# Designing a minibinder against the flagellar export chaperone FlgN

A surface built from helices poses a problem of mixed chemistry. On the flagellar export chaperone FlgN from a Calditrichota bacterium, leucines, isoleucines and methionines lie among amides and charged side chains. A binder has to cover the greasy groups while replacing the hydrogen bonds that any buried polar group once made with water.

Target sequence: MPQPHGLLHLLEQRVQLQEDLKSSLSKQQSLLVNNQMTEINEVVGEQLAILETIQEYENAWQQLLLSKFSPEELAMRPLPVTERFSLSETESMQAKRLQDQLKTILKVVAELRETNQLLMNRSLSFIRGLFRSIVDTADSGAVYRKDQKSKAANVLIDRTL

Starting binder, 93 residues: DKEAKKAAEKFNKFVRKTGKRIVKLQADFDKAFKNKDPTKKDIDLQKNLKGLGDLTKDLKKGAEIVQKLAQKLYEKALKKAKKKGDDDDDDDD

This is the structural model for those sequences.
Amino acid sequence: MPQPHGLLHLLEQRVQLQEDLKSSLSKQQSLLVNNQMTEINEVVGEQLAILETIQEYENAWQQLLLSKFSPEELAMRPLPVTERFSLSETESMQAKRLQDQLKTILKVVAELRETNQLLMNRSLSFIRGLFRSIVDTADSGAVYRKDQKSKAANVLIDRTL
Amino acid sequence: DKEAKKAAEKFNKFVRKTGKRIVKLQADFDKAFKNKDPTKKDIDLQKNLKGLGDLTKDLKKGAEIVQKLAQKLYEKALKKAKKKGDDDDDDDD
């Protein structure tokens, strides 16, 4: 329900959603580090749902700001939030705390995203190497007994199932 | 051997396409991260994260291509071994 308690509620939700996103990116990172492909769809599905909810709250946040500031004022920072929203001293301190938390978590999220980008290149290279090994093993004409299988193929099968 | 060549061409095309998307995704991230408008920056970064998620699923697709090739080659080897055994054991019940 997007019936907010105003500024503080939206800030609290935006912080919590970024914490959820951080957790999802950490799960994604673990999958990429360990080349664990079986859980990818679930983790990515969770992540995309979080991003959809974030977009909804970002839209609500922008609508709230536009109710108090002109587009020209929004282009200029910092915004006089305490005065424009008539915040008490306690409310102003809490809003500042939440904004600081949001800035911090956004930085961590950006760092996790950057790391996962790098790990995707490594994971792609890993899959390419396994493909080449399988092709090379088949082309070498190596004879495999029934009770013995290619180590490379078994490693890939184990990691993708 | 012609099936192996076709599978290799399909896999190489996948790797090349995915690699280009990864490079573009990084370039888009770098541009979005430098945006001085905080609202547009957040929107573009969230779109970028959706793209990263989609590309992560593409890695699974790549692993499936490799798995299918490995399975096909294993079954081919098994069938070849069984055909040799059947020639020796055709009158066995």

Every structure and outcome here came from computation, and no affinity was measured. In the starting model, binder helix 1 lay along FlgN R113 to F131, while helix 2 also reached FlgN I40, V44 and L51. Edits always refer to the binder, and target residues are marked as such.

## L55K/V66K/Q67E

This design was predicted to bind far more weakly than the start and was dropped. In helix 2, L55 had packed against FlgN M120, and V66 against FlgN F131. The binder shifted, leaving K55 and E67 without steady partners and K66 against FlgN I134. Putting charges on two hydrophobic contacts was a plausible cause.

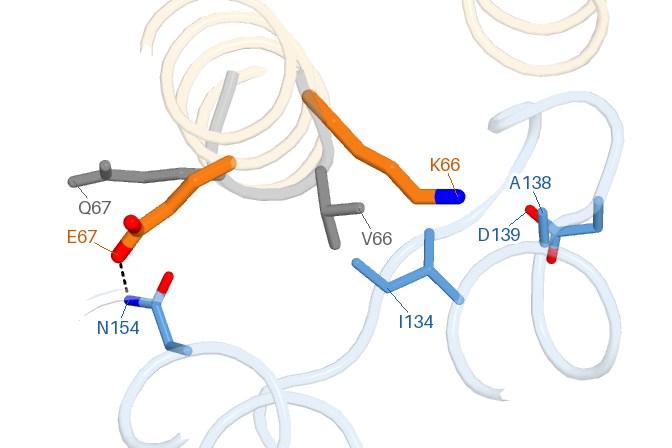
V66K/Q67E near FlgN I134 and A138, with the old binder laid onto the new pose, old side chains gray, new ones orange and target residues blue. The close-ups each come from a single predicted structure, whose polar contacts are dashed; the text goes by what most predictions agree on, which may be fewer bonds.

## L52Q/T56Q/K60N

Predicted to stabilize the complex, these helix 2 edits gave the best design so far. Q52 still covered FlgN M120, as leucine had, and added a hydrogen bond to the target backbone at R113. Q56 kept threonine's bond to FlgN Q28 while extending to M120. Where K60 had only packed, N60 bonded to FlgN N41 and the M37 backbone. Amides can both pack and pair, which may explain their joint benefit.

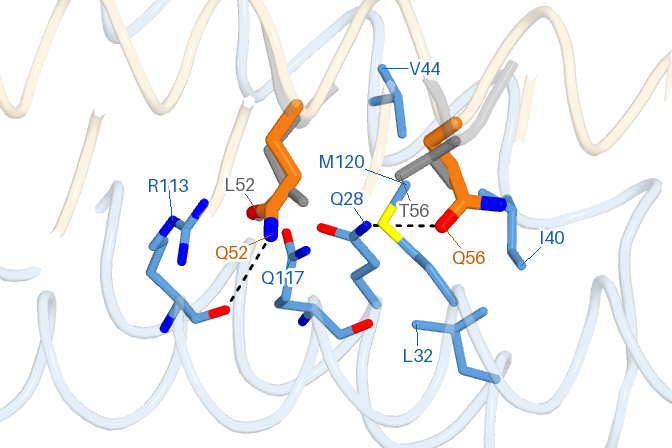
T56Q/L52Q among FlgN Q28, R113 and M120.

## K50F/N60G

The pair was predicted to be very harmful and was discarded. F50 spread lysine's contact with FlgN L51 to L48 and E52, but G60 lost both of asparagine's hydrogen bonds. That loss, or glycine's tendency to loosen a helix, may have outweighed the added packing.

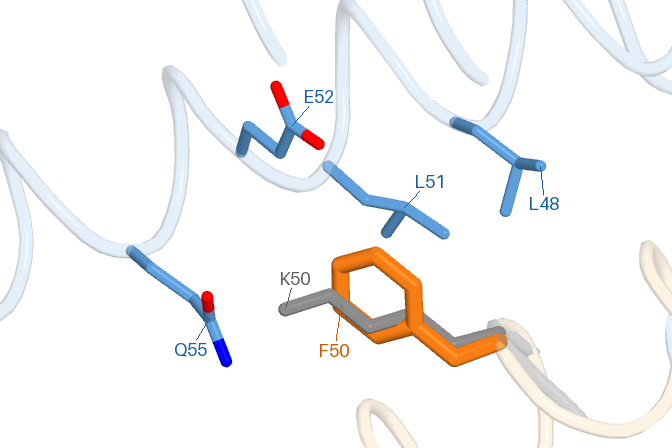
K50F beside FlgN L48, L51 and E52.

## I22Q/K50E/Q52E

Binding was predicted to be much weaker than for the best design so far, and no reliable arrangement emerged. In helix 1, I22 had covered FlgN M120 and L124, and glutamine made that position polar. Glutamate at 52 could not donate glutamine's hydrogen bond to the target backbone, while K50E reversed a charge beside FlgN L51. Any of these could have mattered.

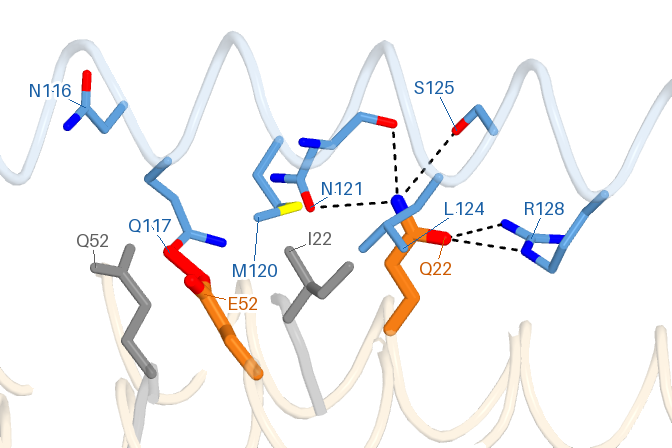
I22Q/Q52E near FlgN Q117, M120 and L124.

## F29K/K50L

These edits were predicted to be harmless, but with no gain they were not kept. F29 had rested on FlgN A110, R113 and E114. In a changed pose, K29 met FlgN M120 and N121, and position 50 moved from FlgN L51 to N41 and V44. The tie therefore said little about either edit in the original pose.

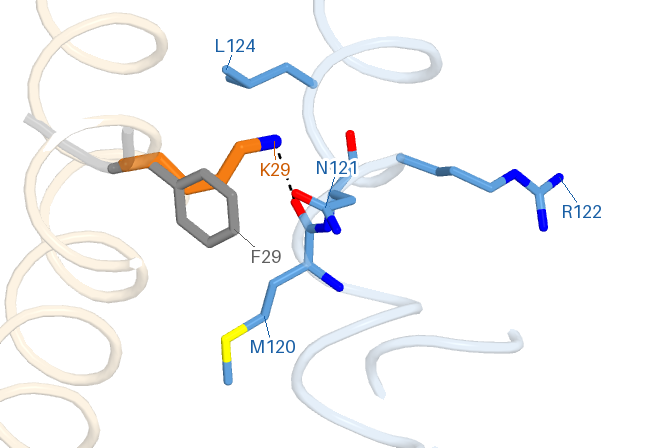
F29K near FlgN M120 and N121, with the old binder laid onto the new pose.

## A8L/L59V

Predicted binding hardly changed, so the best design so far stood. In helix 1, L8 kept alanine's contact with FlgN F131 and added R132. The shorter V59 only grazed FlgN M120, L124 and I127, which leucine had covered. Gains elsewhere, including a salt bridge from binder D42 to FlgN R14, may have compensated.

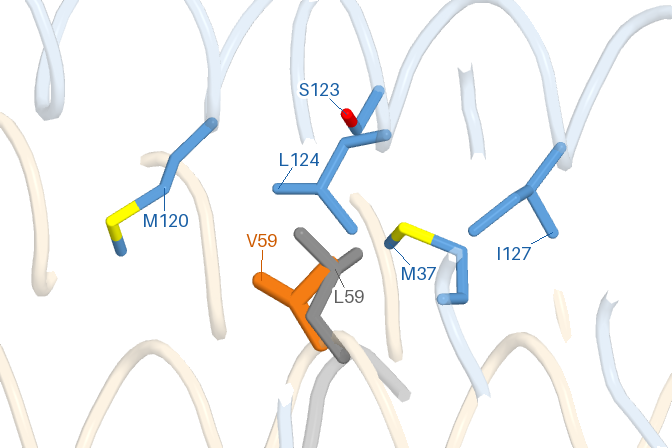
L59V facing FlgN M120, L124 and I127.

## F11M/V15Y/G19Y/Q56Y

Together these were predicted to be harmless, and none was retained. In helix 1, M11 and Y15 kept their predecessors' partners, and Y19 skimmed FlgN L124 as glycine had. Y56 exchanged the hydrogen bond to FlgN Q28 for bonds to the target backbone at N116 and M120. The site apparently had room for a ring that could also pair.

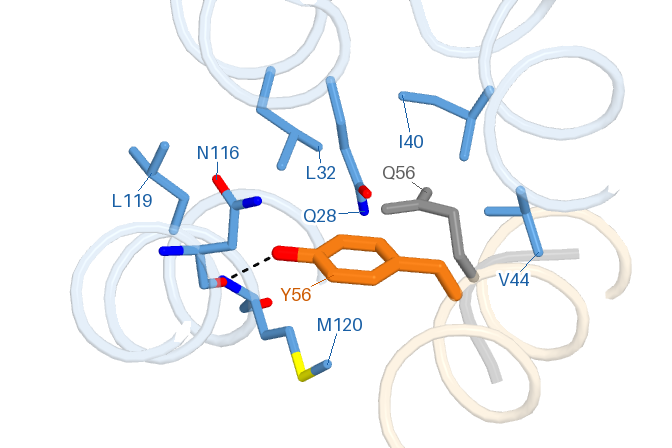
Q56Y among FlgN Q28, L32, N116 and M120.

## Q52K/D54S

This design was predicted to destabilize the complex severely, and it found no dependable pose. D54 had scarcely reached FlgN L48, so suspicion fell mainly on position 52. Lysine there replaced a neutral hydrogen-bonding group with a positive charge near FlgN R113, although its effect was not isolated.

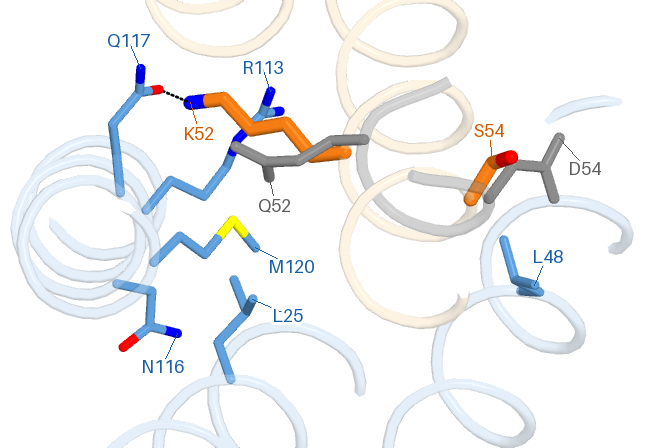
Q52K/D54S near FlgN L48, R113 and M120.

## Q46I/G53M

Neither tighter nor weaker binding was predicted, and the pair was left behind. I46 kept glutamine's contact with FlgN I54 and added E58. M53 lay against FlgN V44, Q47 and L48, where glycine had made little contact. The contacts did not explain why this extra packing brought nothing.

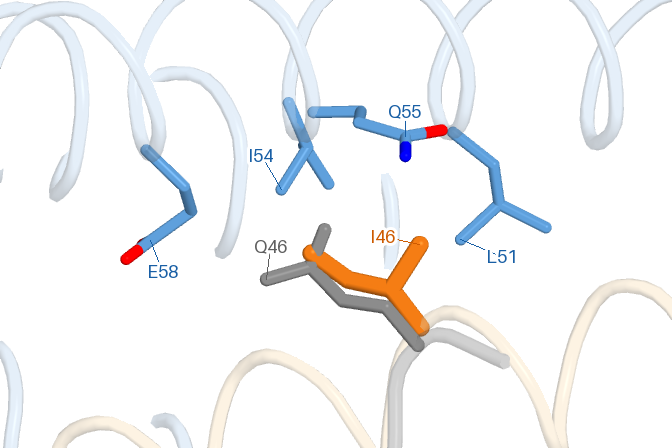
Q46I beside FlgN I54 and E58.

## F11Y/N12D/Q52K/G62P

The combination was predicted to be harmful and was set aside. The binder moved, taking position 11 from FlgN I127 and F131 to A138, and the backbone hydrogen bond of position 52 from FlgN R113 to M120. D12 and P62 had no steady partners. Proline may have disturbed helix 2, but lysine at 52 was again a suspect.

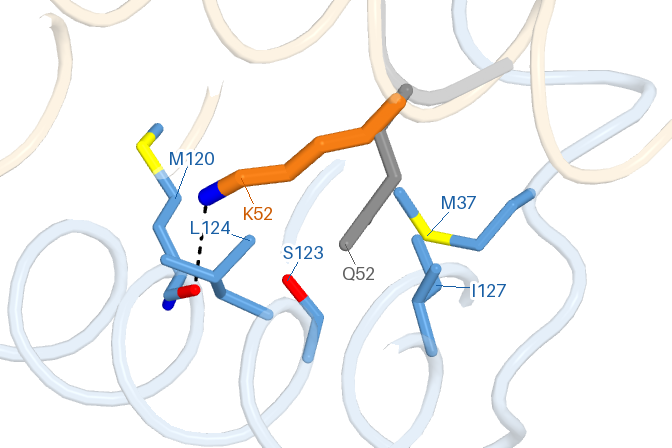
Q52K near FlgN M120, L124 and I127, with the old binder laid onto the new pose.

## A8Q/F29R/V66T

These edits were predicted to leave stability about the same and were not adopted. All three original residues had made packing contacts, A8 and V66 with FlgN F131. In a different pose, Q8 bonded to the target backbone at Y144, R29 bonded to FlgN N121, and T66 met FlgN T137. As before, a charge at 29 accompanied a rearrangement.

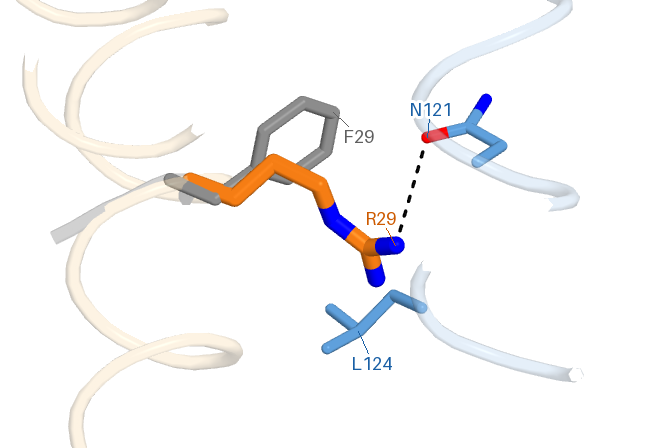
F29R near FlgN N121 and L124, with the old binder laid onto the new pose.

## D42G/Q52W

Far weaker binding was predicted, with no trustworthy placement of the binder. Tryptophan may have been too bulky for glutamine's place between FlgN R113 and M120. D42 had only brushed FlgN L106, but glycine there could also have weakened helix 2.

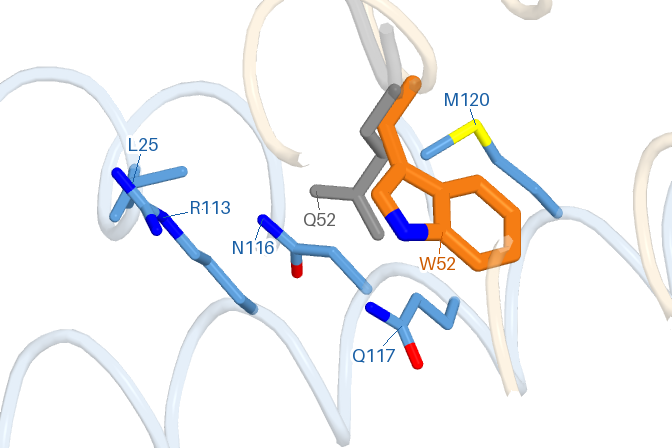
Q52W near FlgN R113, Q117 and M120.

## T39D/L55Y

This design was predicted to bind more tightly and became the best design so far. T39, near the start of helix 2, had made little contact, whereas D39 formed salt bridges with FlgN R14 and R77. Y55 preserved leucine's packing on FlgN M120 and added hydrogen bonds to its backbone and to FlgN N121. Both edits seemed to suit their surroundings, even though helix 1 lost some contacts.

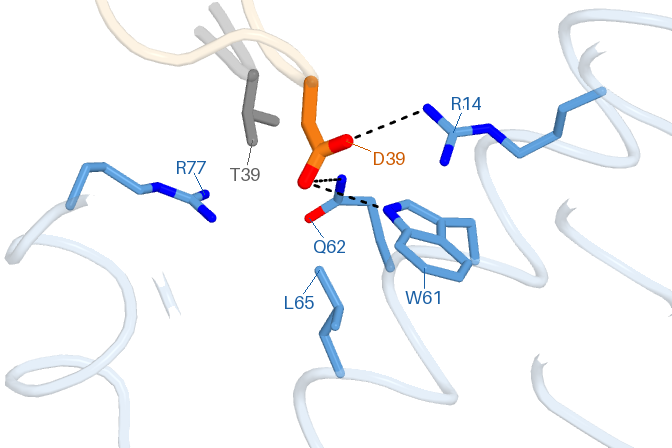
T39D among FlgN R14, W61, Q62 and R77.

## L45Y/Q46G/L59Q

The three were predicted to destabilize the complex greatly, leaving its geometry uncertain, and were dropped. L45 had packed on FlgN V109, Q46 on FlgN L51 and I54, and L59 on FlgN M120, L124 and I127. Since valine had been tolerated at 59, polarity there was one possible problem, alongside crowding at 45 and glycine at 46.

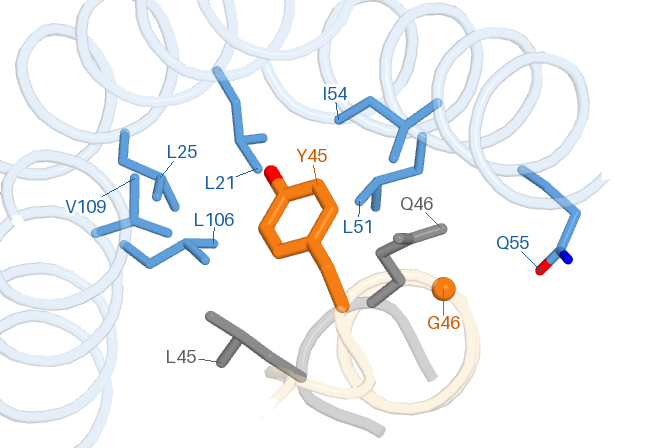
L45Y/Q46G near FlgN L51, I54 and V109, with the variant laid onto the earlier design's pose.

## R16A/P38V/Q46R/K84N

Predicted to be helpful, this set produced a new best design so far. V38 packed against FlgN L102 and K103, where proline had found no steady partner. R46 kept glutamine's contacts with FlgN L51 and I54, presumably through its long aliphatic stem. Positions 16 and 84 had no lasting target contact before or after. Valine offered the most visible explanation, though it was never tried alone.

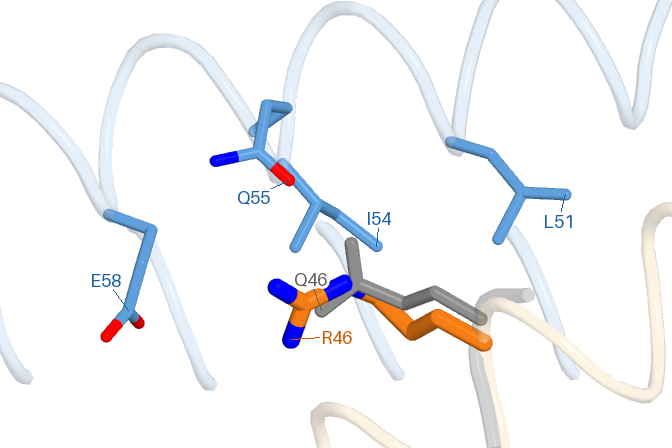
Q46R beside FlgN L51, I54 and E58.

## Y55F/Q56R

This pair was predicted to be severely harmful, and the binder had no well-defined position. Phenylalanine lacked the hydroxyl with which Y55 could bond around FlgN M120 and N121. Arginine brought charge to the place where Q56 had met FlgN Q28, I40 and V44. Because tyrosine had fitted at 56, charge seemed a likelier problem there than bulk.

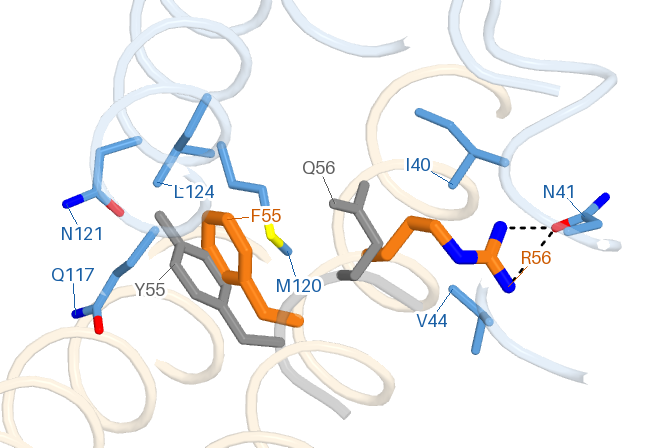
Q56R/Y55F near FlgN I40, V44, M120 and N121.

## T18A/Q26N

These helix 1 edits were predicted to be harmless and were not carried forward. A18 still packed on FlgN L124, while the shorter N26 lost glutamine's hydrogen bond to FlgN R113. Binder Y55 also lost its bonds to the target backbone, so those particular contacts appeared dispensable.

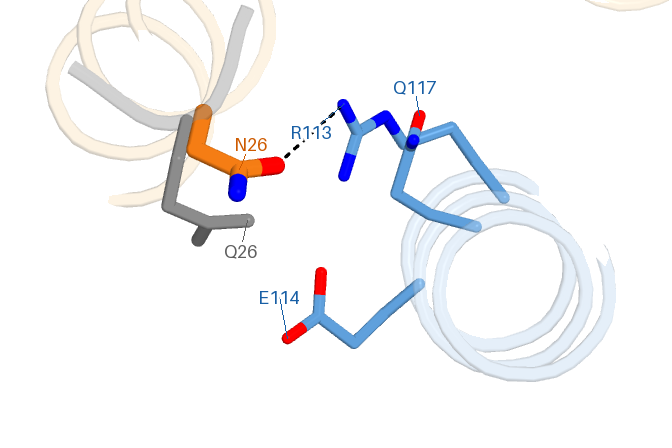
Q26N near FlgN R113, E114 and Q117.

## What FlgN asks of a binder

The best design overall combined L52Q/T56Q/K60N, T39D/L55Y and R16A/P38V/Q46R/K84N. It had a confidently modelled interface and was predicted to bind far more tightly than the start.

Final sequence: DKEAKKAAEKFNKFVAKTGKRIVKLQADFDKAFKNKDVDKKDIDLRKNLKGQGDYQKDLNKGAEIVQKLAQKLYEKALKKAKKNGDDDDDDDD

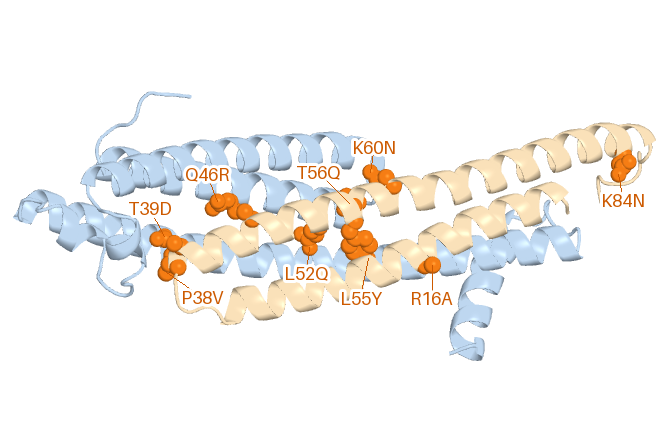
The final complex, with FlgN pale blue, the binder pale orange and side chains that differ from the start as orange spheres.

The predictions favored a helix 2 whose central side chains were neutral and could both pack and hydrogen bond. Binder Q52, Y55 and Q56 surrounded FlgN M120, with N60 pairing with FlgN N41 nearby. At the start of that helix, they favored aspartate at 39 facing FlgN R14 and R77, and valine at 38 against FlgN L102. Nonpolar binder residues at 11, 59 and 66 covered the target's hydrophobic stretch from L124 to F131.

The predictions disfavored designs with charge at binder positions 52, 55 or 56, tryptophan at 52, glutamine at 59, or new glycine or proline within helix 2. Added bulk at 8, 15, 19 or 53 brought no predicted gain. Because every edit came with others, these preferences are inferences from combinations.